# A nanobody against an eL8/eL30/eS12/Gadd45 domain protein

The target is a ribosomal protein eL8/eL30/eS12/Gadd45 domain-containing protein from Lactobacillales. Its binding site spans two helical stretches, a strand and nearby loops.

Target sequence: MIDQTQRALNLIGLSLKAGKLIMGEGLVLAALRQHKLHLVIVAADASDGTRRMLTSKSASYQTPIIEAFSKEAIDQALGRPRTILGVTDVGFAKRLIALLNTQGA

Starting nanobody (VHH): EVQLVESGGGLVQAGGSLRLSCAASGFTLSSSNAYWYRQAPGKEREWVAAITRSGRTYYADSVKGRFTISRDNSKNTVYLQMNSLKPEDTAVYYCNVLVVKGLFNFDWYWGQGTQVTVSS

Folding the sequences together gives this model.
């Protein structure tokens, strides 16, 4: 069976190719405020301050947030060393949530 | 058959304490982030606290140092310990979880809420 983390990274790559992925703190926060996001992903190795800020903001706008991947894994998958991703498409978001929620803590 | 049932609310004097419980059934709570929100009369619902799948906890600035979110996986229950309560903490408190039932089958669930009233 294909590793679910790799399946999720592949799906993030597809969402970027489809123009449905926003990257970086400023753009993700702007999209959150505009209710354009269906999922926020924060790298598990992001700073505690970043994780706290995004957890607070995503909760305020009732947008799902998942702590997943490392900065390195995102860089390898997308060619960009990002810690913060926003998914603008509900279909991609639902699939990513399903894949990532089965990984345990 | 997913249910979230809050309990533990009531009337308390300022400076007092309450512990809220949110008992979950129909899914495994530890596989989800869990949240507490509150809504005071005439105000928008606001986020209070979160506990992640990994057990990290986060709080709104207004409750830091006074409230503690925790989870007991053996009881499938999330808690909110509220200490040093103030009249401004008066609100209906809601438990909130995203429940994943399958690849494309998930929804947000809310409890019915529990009233907390803090008198001066």
């Amino acid at each position: 069976m294909i590793d679910q983390t790799q399946r999720a990274l592949n799906l993030i790559g597809l969402s970027l190719k489809a123009g449905k992925l926003i990257m970086g703190e400023g753009l993700v926060l702007a999209a959150l405020r505009q209710h354009k996001l269906h999922l926020v992903i924060v790298a598990a190795d992001a700073s505690d301050g970043t994780r706290r800020m995004l957890t607070s903001k995503s909760a305020s706008y009732q947008t799902p947030i998942i702590e997943a991947f490392s900065k390195e894994a995102i860089d390898q998958a997308l060619g960009r060393p990002r810690t913060i991703l926003g998914v603008t498409d509900v279909g991609f978001a639902k699939r990513l949530i399903a894949l990532l929620n089965t990984q345990g803590a | 058959e997913v249910q979230l049932v809050e309990s533990g609310g009531g009337l308390v004097q300022a400076g007092g304490s309450l512990r809220l419980s949110c008992a979950a059934s129909g899914f495994t709570l530890s596989s989800s982030n869990a949240y507490w929100y509150r809504q005071a009369p005439g105000k928008e619902r606001e986020w209070v606290a979160a506990i992640t799948r990994s057990g990290r906890t986060y709080y709104a600035d207004s409750v830091k140092g006074r409230f503690t979110i925790s989870r007991d996986n053996s009881k499938n229950t999330v808690y909110l310990q509220m200490n040093s309560l103030k009249p401004e903490d008066t609100a209906v408190y809601y438990c909130n979880v995203l429940v994943v039932k399958g690849l494309f089958n998930f929804d947000w669930y809310w409890g019915q809420g529990t009233q907390v009233t803090v008198s001066s």

Every structure and binding outcome here is computed, and none is measured. Numbering runs sequentially along each chain, without an antibody scheme. Each variant carries binder mutations made on the parent, the best design so far.

## The CDR3 and CDR2 contact patches

Q: After L to M at position 98 and F to E at position 106, does the nanobody bind more or less avidly?

A: Less avidly, the prediction suggests. In the parent, L98 rests on target P64, and F106 on target K94 and I97. The variant cannot be placed reliably. A carboxylate probably suits this greasy patch poorly, though either mutation could contribute.

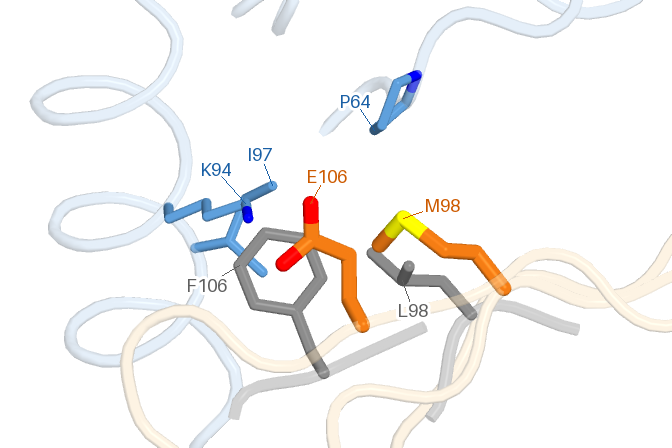
L to M at position 98 and F to E at position 106 beside target P64, K94 and I97, with old side chains gray, new ones orange and target residues blue. Each close-up shows one of several predicted models, with close polar atoms joined by dashes; the text counts only contacts that most of the models share.

Q: Is R to W at position 56 with Y to L at position 58 worth synthesizing for tighter binding?

A: No, it is predicted to bind worse. Binder R56 forms a salt bridge with target E67, while binder Y58 hydrogen-bonds to that glutamate and lies against target R51, R52 and T55. The variant has no dependable binding mode, perhaps because both polar partners of E67 are gone.

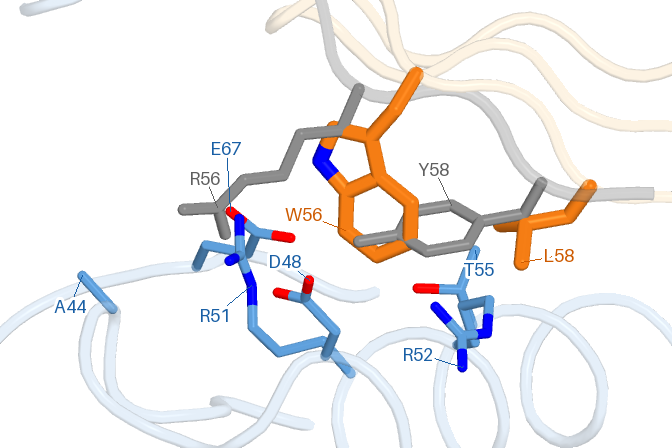
R to W at position 56 and Y to L at position 58 near target R51, R52, T55 and E67.

Q: T to L at position 52: good idea or bad idea for binding?

A: Good idea; predicted affinity rises. Threonine only grazes target E67, whereas the longer leucine settles against it, plausibly filling spare room. Elsewhere, binder N96 gains a hydrogen bond to target Q62, and binder R56 stops leaning on target R51. This variant becomes the parent.

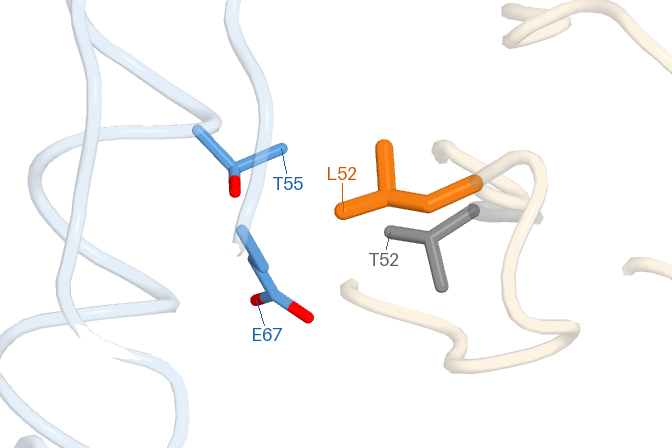
T to L at position 52 beside target T55 and E67.

Q: Is L to S at position 52 affinity-enhancing, affinity-reducing or affinity-neutral?

A: Affinity-reducing, as modelled. The small serine scarcely reaches target E67. Hydrogen bonds from binder Y58 to target R51, and from binder N96 and W108 to target Q62, also disappear. New packing against target R51, R95 and I97 apparently fails to compensate.

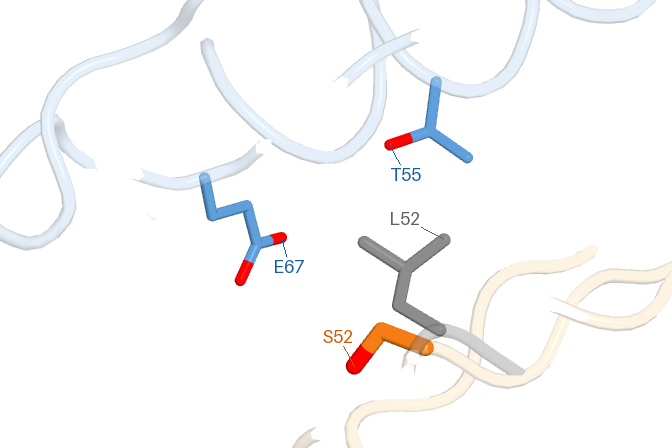
L to S at position 52 beside target T55 and E67.

Q: Is binding diminished by R to K at position 56 with L to Q at position 98?

A: Yes, predicted binding is greatly diminished. Binder R56 reaches both target E67 and the backbone of target A44, and binder L98 covers target P64. No reliable complex emerges. Lysine keeps the charge but lacks arginine's broad hydrogen-bonding group, and glutamine makes a nonpolar contact polar; either may matter.

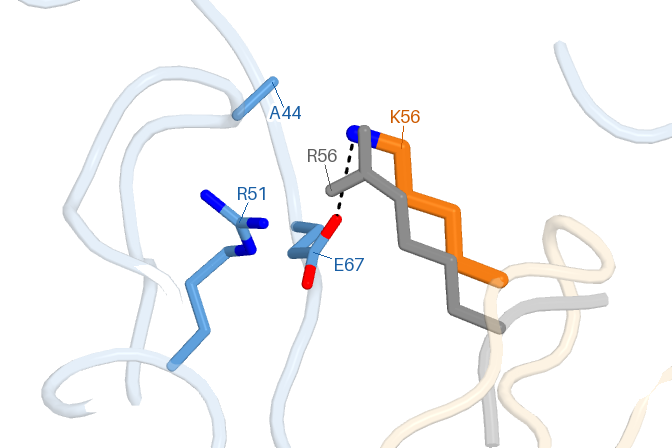
R to K at position 56 near target A44, R51 and E67.

## The target's helices and the segment between them

Q: Should Y to D at position 59 with V to L at position 100 count as a gain-of-binding variant?

A: Yes, it gains binding in the prediction. Binder Y59 hardly meets target R52, but D59 forms a salt bridge with it and adds a hydrogen bond through its own backbone. Binder V100 skims target I97 and N101, and its replacement makes no lasting contact. The charge pair is the likelier cause, though it is not tested alone. Both mutations enter the parent.

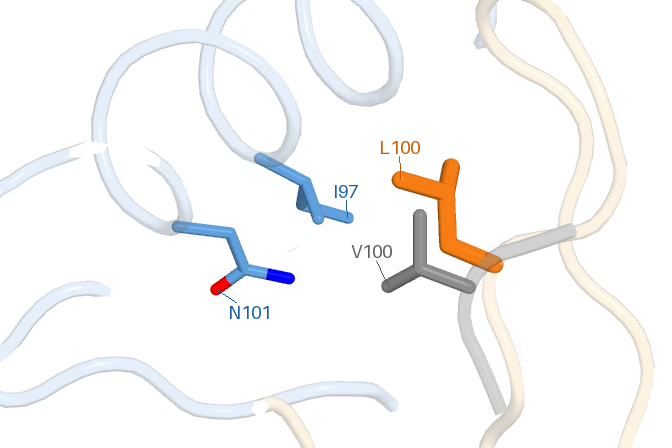
V to L at position 100 near target I97 and N101.

Q: After N to K at position 33 and F to Y at position 106, is binding more or less avid?

A: Far less avid, by prediction. Binder N33 hydrogen-bonds to the backbone of target I65, and binder F106 sits on target K94 and I97. The variant finds no convincing placement. Lysine may be too long for the backbone bond, or the added hydroxyl may disturb the packing.

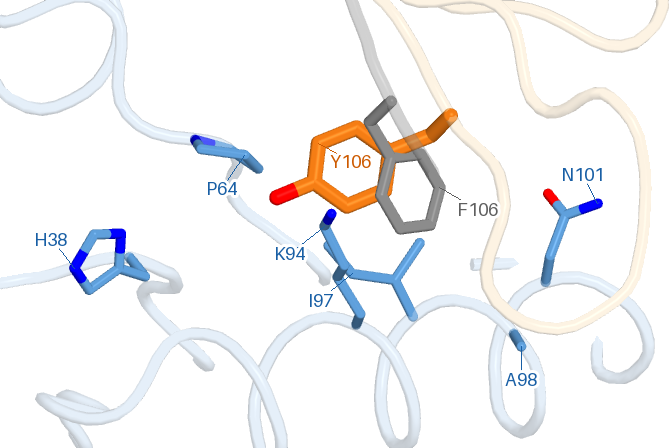
F to Y at position 106 among target P64, K94, I97 and A98.

Q: Is N to R at position 96 worth making if the goal is tighter binding?

A: No, it is expected to bind worse. In this comparison, both asparagine and arginine only brush target Q62, so the contacts do not explain the loss.

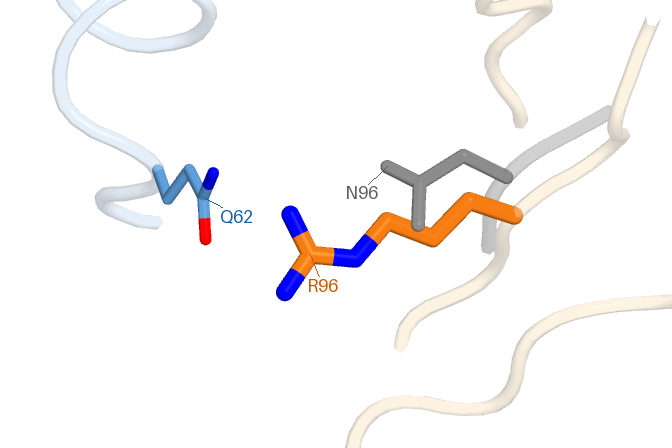
N to R at position 96 beside target Q62.

## Around target E67

Q: L to K at position 52: good or bad for binding?

A: Bad; predicted binding drops sharply. Binder L52 lies against target E67, and with lysine there is no trustworthy pose. Despite the nearby negative charge, this spot seems to prefer nonpolar bulk, perhaps because binder R56 already pairs with the glutamate.

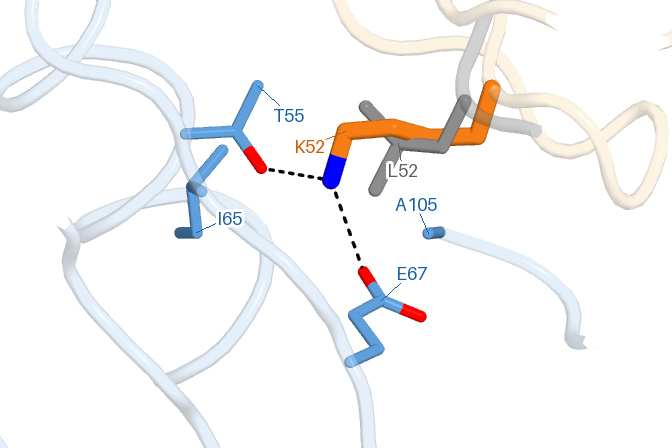
L to K at position 52 near target T55, I65 and E67.

Q: How should L to T at position 52 be categorised: enhancing, reducing or neutral?

A: Strongly affinity-reducing, as computed. Restoring the original threonine leaves only a glancing contact with target E67. Together with the serine result, this suggests that short polar side chains underfill the space.

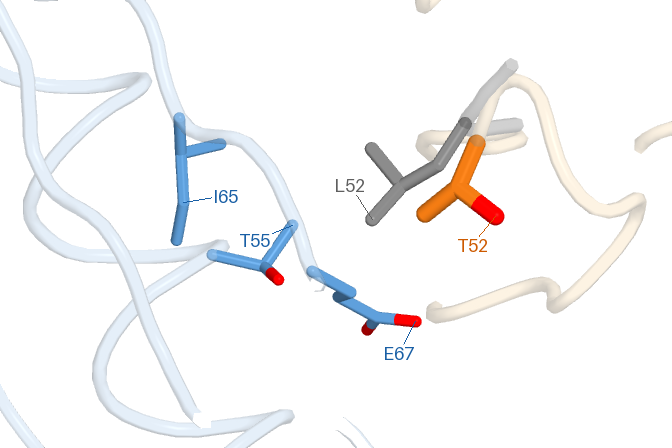
L to T at position 52 near target T55, I65 and E67.

Q: Is binding diminished by R to I at position 56 with N to T at position 96?

A: Yes, severely, in the model. Isoleucine cannot replace the salt bridge from binder R56 to target E67, while binder N96 has only a faint contact with target Q62 to lose. The variant's placement is uncertain. Every variant replacing R56 has fared worse, but each carries a second mutation.

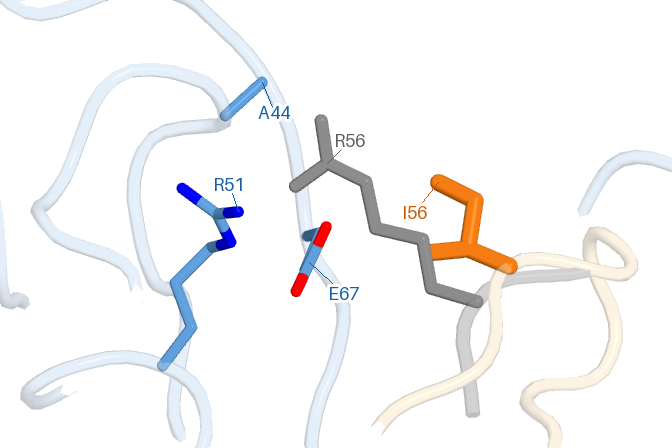
R to I at position 56 near target A44, R51 and E67.

## From the target's C-terminal edge across the site

Q: Is S to K at position 31 with N to F at position 33 a gain-of-binding variant?

A: No, it shows a large predicted loss. Binder position 31 goes from grazing target N101 to hydrogen-bonding with it through the binder backbone. Binder F33 leans on target I66 but gives up asparagine's bond to the target I65 backbone. That bond may be the more valuable contact, though the mutations are not separated.

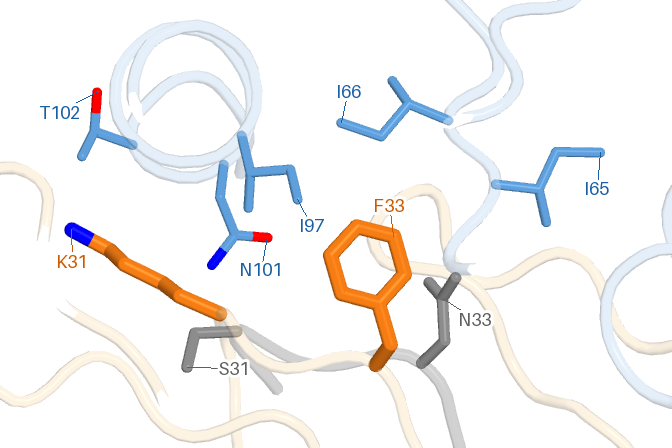
S to K at position 31 and N to F at position 33 near target I65, I66 and N101.

Q: After R to L at position 53 and Y to S at position 58, does the nanobody bind more or less avidly?

A: Less avidly, according to the model. Binder L53 loses arginine's hydrogen bonds to target N101 and the target L100 backbone. Binder S58 still touches target T55 and bonds to the target R52 backbone, but loses tyrosine's wider packing and its bond to target E67. Target R52 also loses a backbone hydrogen bond from binder D59 and a salt bridge with binder D61. The missing ring may account for much of the decline.

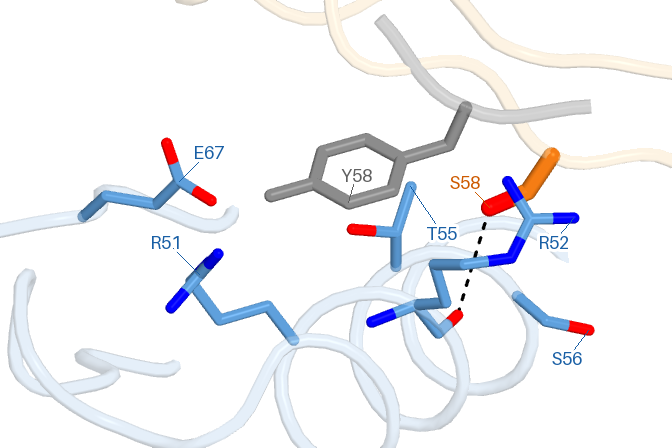
Y to S at position 58 among target R51, R52, T55 and E67.

Q: Is Y to R at position 58 worth synthesizing for tighter binding?

A: No, it is predicted to bind far worse. Tyrosine spreads across target R51, R52 and T55 and bonds to target E67; the variant has no credible pose. Another positive charge beside two target arginines is probably repelled.

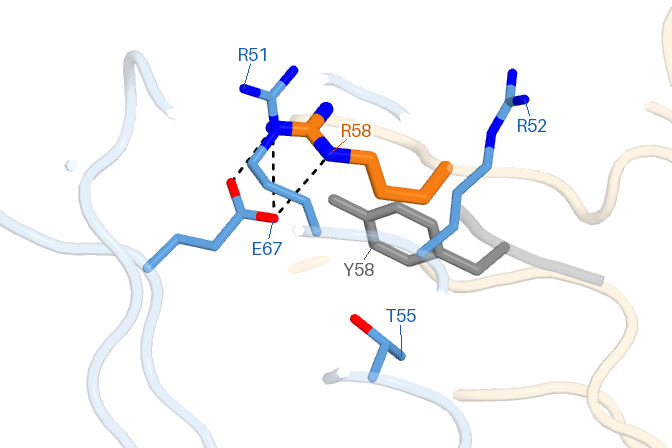
Y to R at position 58 among target R51, R52, T55 and E67.

Q: L to K at position 98: good idea or bad idea?

A: Bad idea; computed binding drops. Lysine still rests on target P64, as leucine does, but binder F104 loses its contact with target R95. The cost may come from bringing a charge into a nonpolar patch.

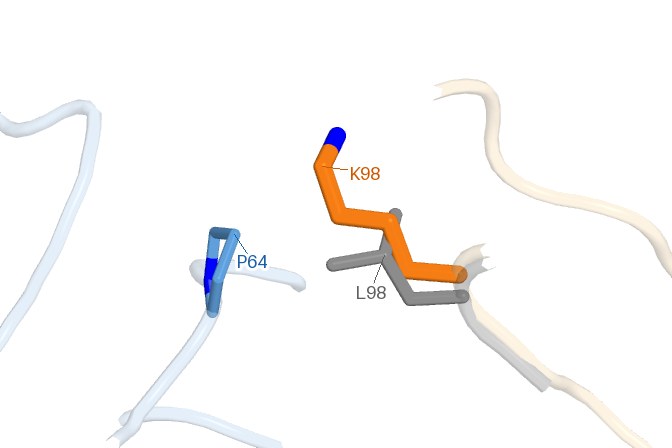
L to K at position 98 beside target P64.

Q: Does Y to W at position 35 with R to I at position 53 enhance affinity, reduce it or leave it unchanged?

A: It greatly reduces predicted affinity. Binder Y35 fits against target A59, and binder R53 bonds to target L100 and N101. The variant cannot be positioned with confidence. Tryptophan may crowd the alanine, although isoleucine could also contribute.

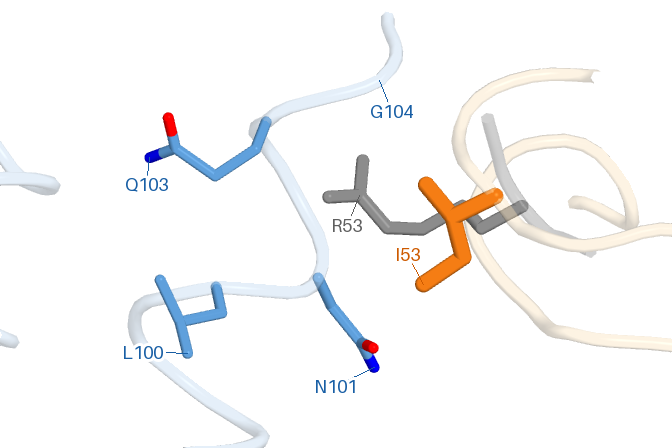
R to I at position 53 near target L100, N101 and Q103.

Q: Is binding diminished by R to G at position 53?

A: No; predicted binding is enhanced. Glycine gives up arginine's contacts with target L100 and N101. However, binder L52 now also meets target I65, and binder L100 settles onto target I97 and N101. Less bulk or a freer backbone may let the nanobody seat better. The mutation is kept.

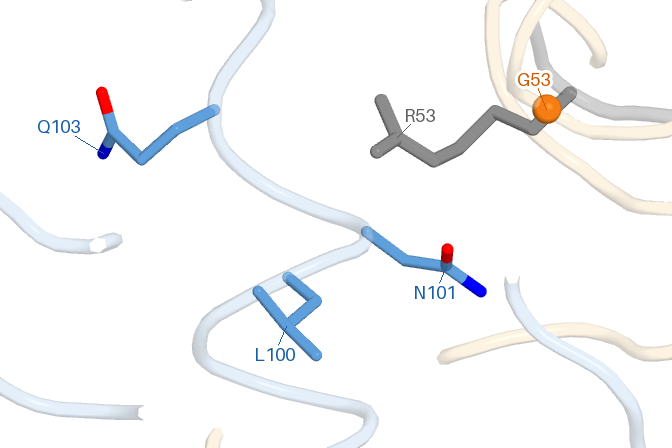
R to G at position 53 near target L100, N101 and Q103.

## The whole interface

The best design carries T to L at position 52, R to G at position 53, Y to D at position 59 and V to L at position 100. It is predicted to bind far better than the start, with a confidently modelled interface.

Final sequence: EVQLVESGGGLVQAGGSLRLSCAASGFTLSSSNAYWYRQAPGKEREWVAAILGSGRTYDADSVKGRFTISRDNSKNTVYLQMNSLKPEDTAVYYCNVLVLKGLFNFDWYWGQGTQVTVSS

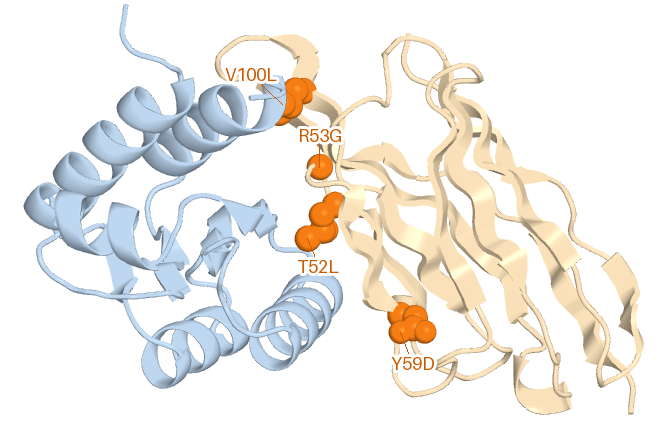
The final complex, with the target pale blue, the binder pale orange and side chains that differ from the start as orange spheres.

Around target R51, R52 and E67, the predictions favor a binder with nonpolar leucine at 52 and tyrosine at 58, plus glycine at 53. Variants with paired mutations also support arginine at 56, aspartate at 59 and asparagine at 33, which bonds to the target's strand.

Over target P64, K94 and I97, they favor keeping the nonpolar CDR3 surface of L98, L100, F104, F106 and W108, although F104 and W108 are never varied. Binder aromatics Y35, Y37 and W47 cover target A59. The predictions argue against short polar side chains at binder position 52 and against new positive charges at 52, 58, 96 or 98.